A surface that mixes charged and oily groups poses a double problem: a binder has to cover the nonpolar side chains without stripping water from charges it cannot pair. The site considered here, on the urease accessory protein UreE from Caulobacter, offered arginines, carboxylates, hydrophobic side chains and a strand with accessible backbone. All structures and binding effects described here were model predictions, and experiments might show something different.

Target sequence: MSKTSPPKPPQAPSVLFRREIEAAIAGGASAKKMTLRLTLNDGRRLRRDDTVPLEQISYRGGEMHFLGVRVLEGGVAVSVLDQSPRA

Starting minibinder, 67 residues: NNDEGYAKILRVRIWDKDGNLHSEYVAKFKVETEEEREAYREHLEFLEILKRKAKELGWKIVIERLA

Backbone model:
Amino acid sequence: MSKTSPPKPPQAPSVLFRREIEAAIAGGASAKKMTLRLTLNDGRRLRRDDTVPLEQISYRGGEMHFLGVRVLEGGVAVSVLDQSPRA
Amino acid sequence: NNDEGYAKILRVRIWDKDGNLHSEYVAKFKVETEEEREAYREHLEFLEILKRKAKELGWKIVIERLA
């Protein structure tokens, strides 16, 4: 039984999280109050993604920001956009 | 010699086409273990990607060895 090529990942982290960040901001969230928590693999994929223009990635205070959202890598099993907690 | 327990320290600065500072960071690495050497090598690969993107935009990138 041969395997077909592996299934394509659902989306690149840049595509998925741009959509989520834009939706959150449209809903009233602030980029500076969100944290993009990426697995180590997704962080590497984001940094190496040729489709992400340099205008959307910046490095300040020793941290990467994607679309103004702080990026933290590691410590999660699944990548997630962590919006500011609310009661 | 610089692999014999010395840290590698790089300062990276990127300016946009108008001369505004877009990004600046300092990255520091020890290179005493294989894991540490691999992390440094991965960072160099990332810098090559940054150079390529900056070149495509006409932005300036300067990578400076501080140690």

In the starting model, the binder's second strand lay against the target's strand at I57 to Y59. The binder's first helix faced target R47, R48 and the loop carrying D49 and D50, while binder I14, K53, L57 and W59 gathered around target L54. Each trial mutated the best design so far, called the template, and was judged against it. Mutated residues always belong to the binder.

## Trial 1: H22→Y + F46→K

Relative to the template, H22→Y + F46→K seemed in the prediction to strongly disfavor complex formation. On the second strand, H22 had hydrogen-bonded to the backbone of target L54 and I57, while on the helix F46 had rested against target R47 and Y59. The variant could not be placed reliably on the target, so its contacts were unknown. A lysine beside an arginine may have been repelled, but either mutation could have done the damage.

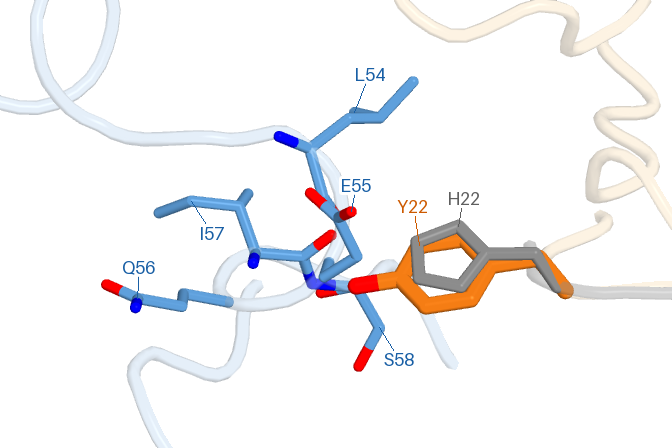
H22→Y, overlaid on the earlier design's pose near target L54 to S58, with the old side chain gray, the new one orange and target residues blue. In every panel, a dashed line is a polar contact in that particular model; the text follows the consensus of the predictions, so the two can differ.

## Trial 2: F46→L + L57→M

In silico, F46→L + L57→M left affinity about the same, and the template was retained. L46 still met target R47 but no longer reached Y59. Farther along the helix, M57 lay against target L54 and E55 just as leucine had. Both positions apparently tolerated these conservative nonpolar replacements.

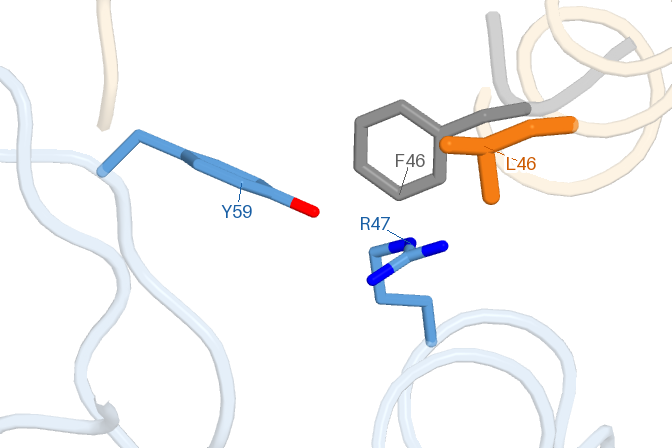
F46→L beside target R47 and Y59.

## Trial 3: E45→D + F46→K

Judged against the template, the E45→D + F46→K variant's predicted hold was far looser. Helix residue E45 had formed a salt bridge with target R48, and F46 had covered target R47 and Y59. No dependable binding geometry remained. This second failure involving K46 cast suspicion on a positive charge there, although the shorter acid at 45 might also have contributed.

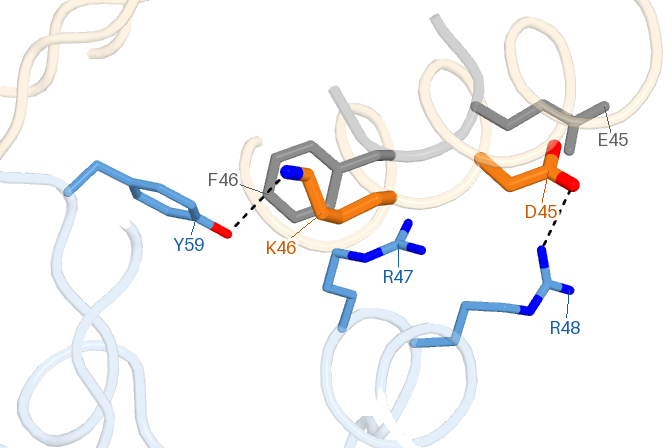
E45→D and F46→K with target R47, R48 and Y59.

## Trial 4: H22→F + F46→I + K53→Y

Incorporating H22→F + F46→I + K53→Y was predicted to reduce affinity sharply, and left the binder's placement uncertain. From the helix, K53 had hydrogen-bonded to the backbone of target D49 and V52. Tyrosine lacks its flexible reach, phenylalanine cannot make the side-chain hydrogen bonds of histidine, and isoleucine offers target Y59 no aromatic ring. These possible costs could not be separated.

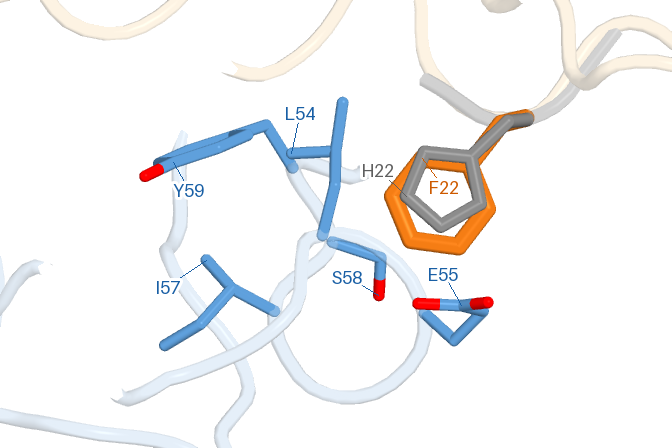
H22→F, overlaid on the earlier design's pose, near target L54, E55 and I57 to Y59.

## Trial 5: S23→E

Compared with the template, S23→E appeared to strongly disfavor the modelled complex. S23, on the second strand, had nestled against target Y59 and hydrogen-bonded to its backbone. With glutamate, no trustworthy arrangement emerged. A long, charged side chain was probably hard to accommodate where the two strands met.

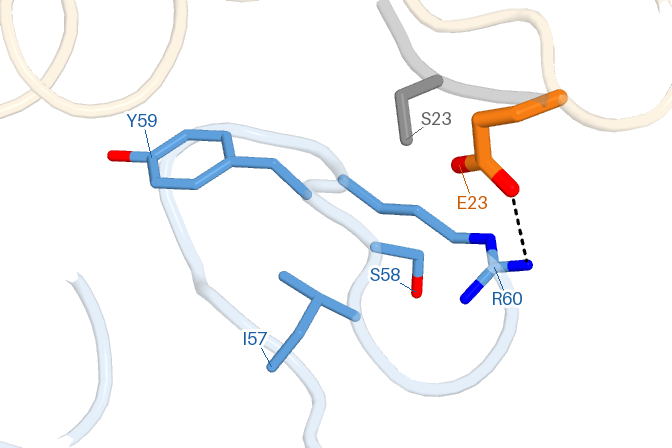
S23→E alongside target I57 to R60.

## Trial 6: E4→A + E42→D

By computation, E4→A + E42→D was expected to raise affinity. On the helix, E42 had made no lasting contact, whereas D42 lay against target R44 and formed salt bridges with R44, R47 and R48. Loop position 4 had no steady partner before or after, and binder E24 lost its backbone hydrogen bond to target Y59.

Aspartate has the charge of glutamate with one less methylene, so the likely gain was a carboxylate better placed among the arginines, though D42 was not tested alone. This variant became the template.

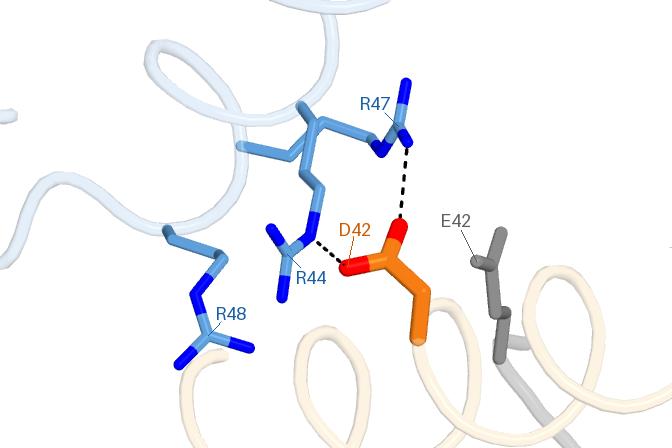
E42→D with target R44, R47 and R48.

## Trial 7: L57→F

Against the new template, the L57→F variant's computed grip was much weaker. Leucine had fitted against target L54 and E55, but phenylalanine gave no convincing complex. Since flexible methionine had been tolerated, the bulk and rigidity of the ring were the likely trouble.

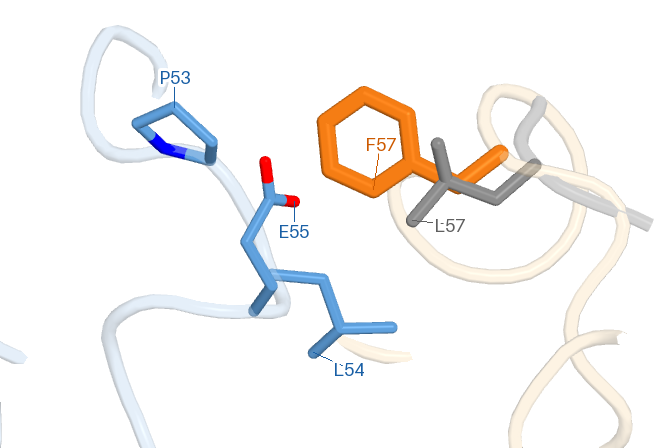
L57→F near target P53, L54 and E55.

## Trial 8: V31→T

Introducing V31→T was not predicted to alter affinity appreciably. Neither valine nor the similarly shaped, more polar threonine engaged the target steadily from this loop. The template stayed as it was.

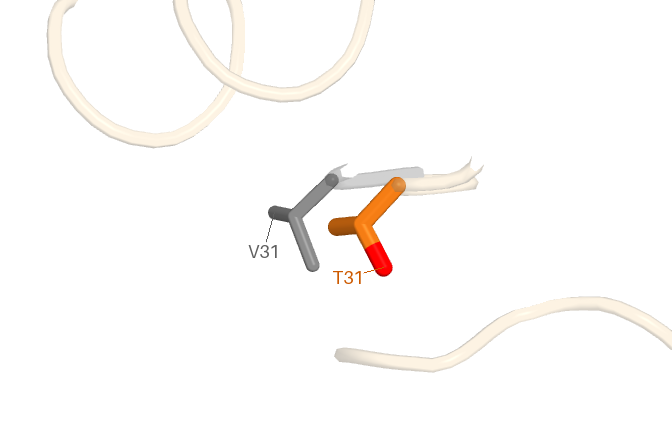
V31→T, with no target residue close enough to draw.

## Trial 9: E24→V + L50→K

Relative to the template, E24→V + L50→K seemed to work heavily against complex formation in the model. Strand residue E24 had only grazed target Y59, and helix residue L50 had only grazed target L54, yet the variant found no reliable position. Such light contacts did not explain the result. One possibility was that lysine brought a charge too near the hydrophobic patch.

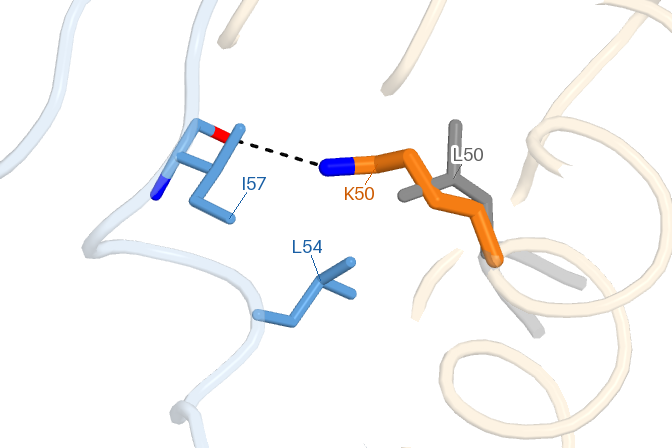
L50→K near target L54 and I57.

## Trial 10: E24→Q + Y25→T + E38→F

In silico, E24→Q + Y25→T + E38→F lowered affinity greatly. On the strand, Q24 still brushed target Y59 and T25 still leaned on it. On the helix, F38 made a glancing new contact with target R44, and binder S23 gained one with target S58. The contacts gave no clear cause, although threonine presumably covered target Y59 less well than a tyrosine ring.

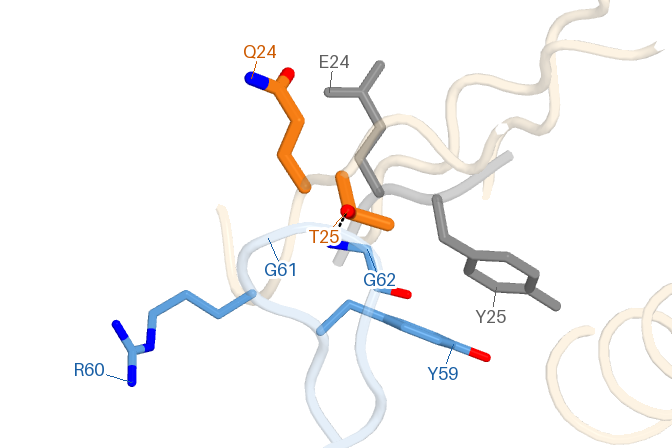
E24→Q and Y25→T beside target Y59 to G62.

## Trial 11: E24→D + F46→L + I49→V

Judged against the template, the E24→D + F46→L + I49→V variant's modelled hold was looser. D24 restored the backbone hydrogen bond with target Y59, L46 touched target R47 and Y59, and V49 on the helix still met target R48. Nearby contacts shifted, with binder H22 moving its packing from target E55 to L54. The smaller side chains may have filled the interface less well; in any case, regaining a hydrogen bond did not ensure improvement.

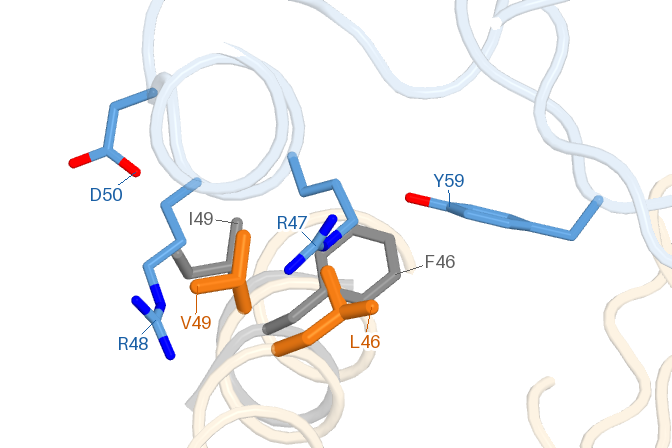
F46→L and I49→V with target R47, R48, D50 and Y59.

## Trial 12: D42→Q + R52→N

Incorporating D42→Q + R52→N was expected to reduce affinity. Q42 merely skimmed target R44, having lost the salt bridges to the arginine cluster. Farther along the helix, N52 lost the bridge that arginine had made to target D50. Both mutations replaced a complementary charge with a neutral amide, suggesting that ion pairing mattered without showing which site mattered more.

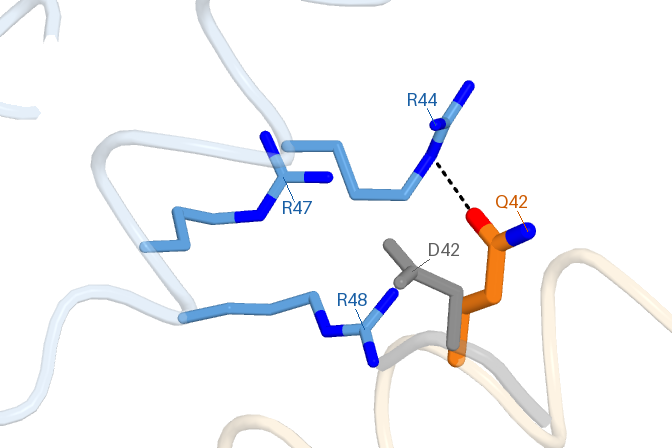
D42→Q with target R44, R47 and R48.

## Trial 13: L57→E

Compared with the template, L57→E was predicted to strongly disfavor association. Where leucine had covered target L54 and E55, glutamate yielded no credible docking. A carboxylate would probably be a poor neighbor for both, giving the leucine little nonpolar surface and repelling the acid.

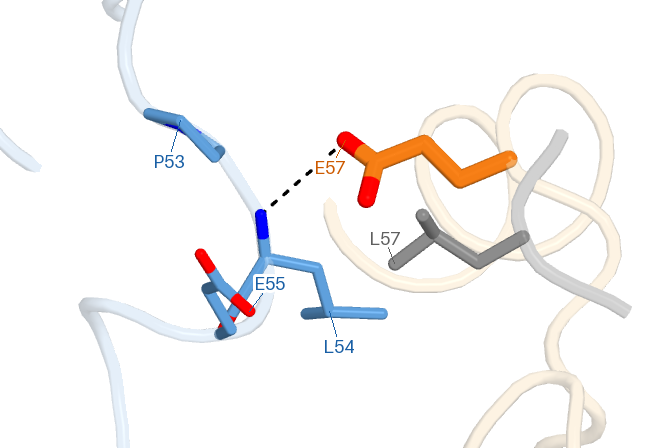
L57→E near target P53, L54 and E55.

## Trial 14: D3→N + K30→R + V31→T

In silico, D3→N + K30→R + V31→T raised affinity. All three sat in loops and had no persistent target contact before or after, so the interface offered no explanation. V31→T alone had been neutral, which pointed to the other mutations or to the combination. All three were carried into the new template.

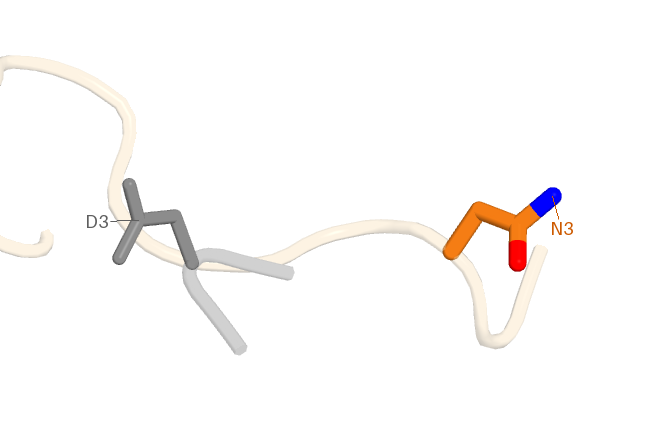
D3→N, with the old binder overlaid on the new pose and no target residue close enough to draw.

## Trial 15: E45→F + K53→V

Against this template, the E45→F + K53→V variant's predicted hold was far looser, with no well-defined complex. E45 had paired with target R48, and K53 had bonded to the backbone of target D49 and V52 while lying against D50 and L54. Neither nonpolar replacement could supply those polar interactions, a plausible reason for the loss.

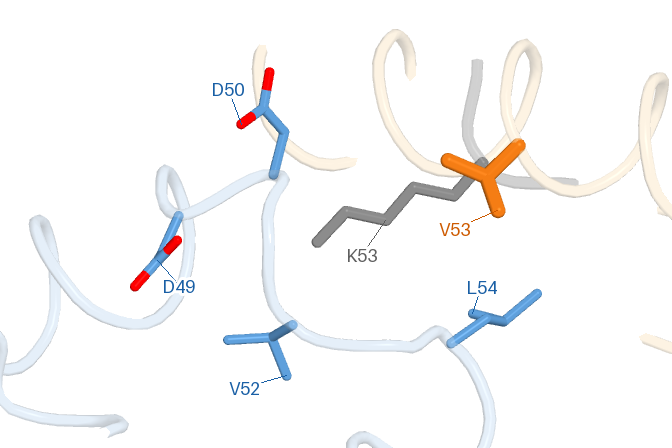
K53→V with target D49, D50, V52 and L54.

## Trial 16: A7→L + S23→G

Introducing A7→L + S23→G was computed to cut affinity severely. Position 7, on the first strand, made no steady target contact in either form. G23 lost serine's hydrogen bond to the backbone of target Y59 and scarcely reached that residue. Glycine may also have loosened the strand, though an effect of L7 on the fold could not be excluded.

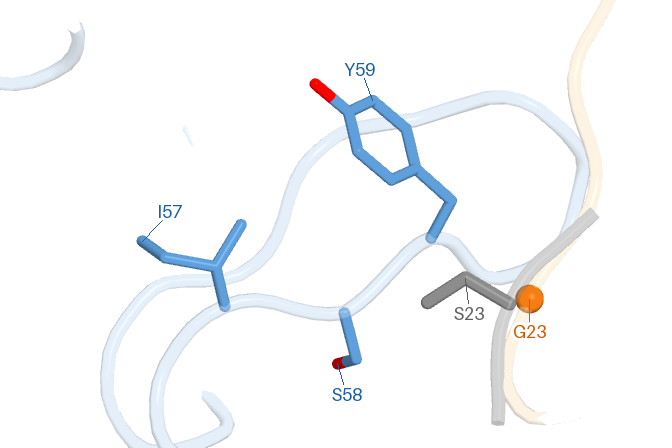
S23→G alongside target I57, S58 and Y59.

## Trial 17: D42→W + A54→I

Relative to the template, D42→W + A54→I seemed to greatly hinder formation of the predicted complex, and its geometry was unresolved. In this template D42 had touched target R44 and bridged to R47 and R48, while helix residue A54 had just reached target L54. Tryptophan removed the charge and both mutations added bulk, so lost pairing and crowding were each plausible.

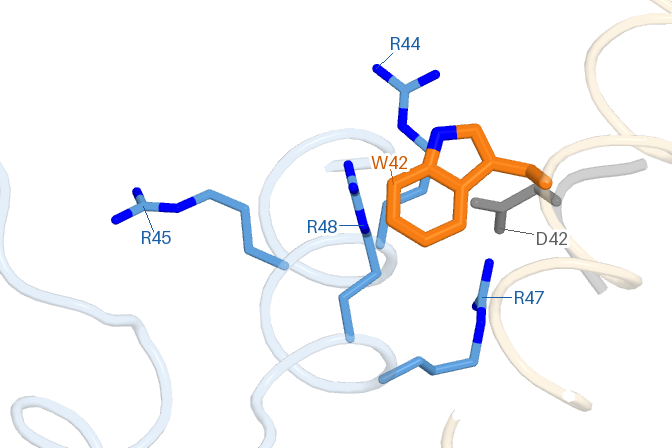
D42→W with target R44, R45, R47 and R48.

## Trial 18: F46→Y

By computation, F46→Y was expected to raise affinity. Tyrosine preserved the ring's contacts with target R47 and Y59 and added a hydrogen bond to Y59. Elsewhere, binder S23 settled against target Y59, and binder K53 drew away from target D50. This single mutation isolated the effect of a hydroxyl, which probably helped by finding a polar partner while the ring kept its packing. The variant became the template.

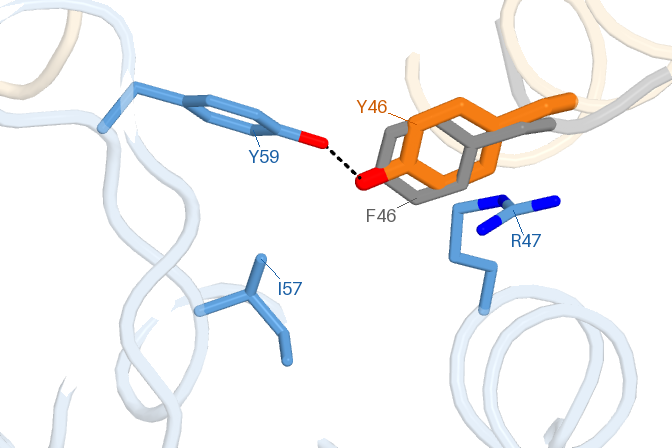
F46→Y beside target R47, I57 and Y59.

## Trial 19: K53→F

Judged against that template, the K53→F variant's modelled hold was much looser, and no reliable placement was found. Lysine had laid its hydrocarbon stem against target L54 and hydrogen-bonded to the backbone of target D49 and V52. Phenylalanine could imitate only the nonpolar role. Together with the tyrosine and valine variants, this suggested that the target loop needed a long, flexible hydrogen-bond donor.

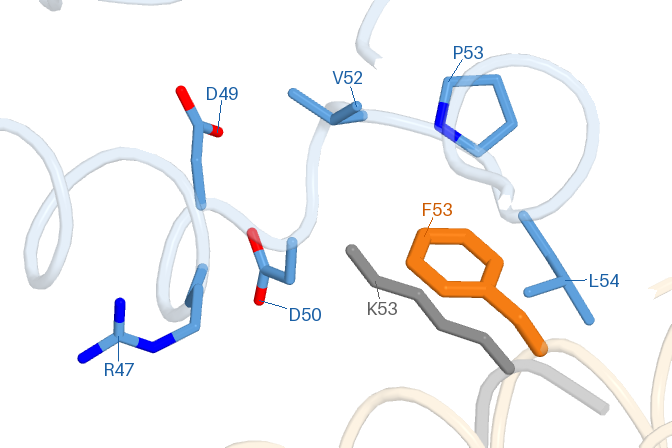
K53→F near target D49, D50, V52 and L54.

## The resulting design and its interface

The best design overall came from trial 18. It carried D3→N + E4→A + K30→R + V31→T + E42→D + F46→Y, had a confidently modelled interface, and was predicted to bind far better than the starting design.

Final sequence: NNNAGYAKILRVRIWDKDGNLHSEYVAKFRTETEEEREAYRDHLEYLEILKRKAKELGWKIVIERLA

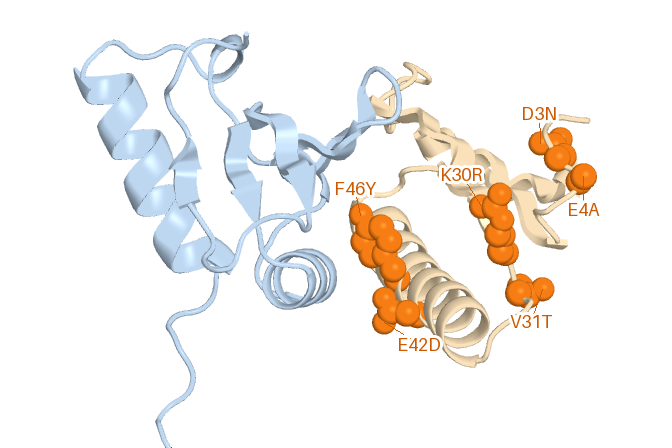
The whole final complex, with the target pale blue, the binder pale orange and side chains that differ from the start as orange spheres.

Along the binder's helix, the predictions favored well-placed complementary charges: aspartate at 42 for target R44, R47 and R48, glutamate at 45 for target R48, and arginine at 52 for target D50, although the evidence for each came from combined mutations. Single mutations supported tyrosine at 46, which both packed and hydrogen-bonded at target Y59, and lysine at 53, which reached the target's loop backbone.

Around target L54, the predictions favored a nonpolar, nonaromatic side chain at binder 57, leucine or methionine, alongside binder I14 and W59, which were never varied. At the target's strand they favored keeping binder H22, Y25 and especially the small, polar S23.

They argued against glutamate at binder 23 or 57 and phenylalanine at 53 or 57, and, less directly, against lysine at 46 or 50, glycine at 23 and removal of the charge at 42. The interface mutations that were carried forward were small ones, a methylene removed and a hydroxyl added, each preserving the character of the original side chain.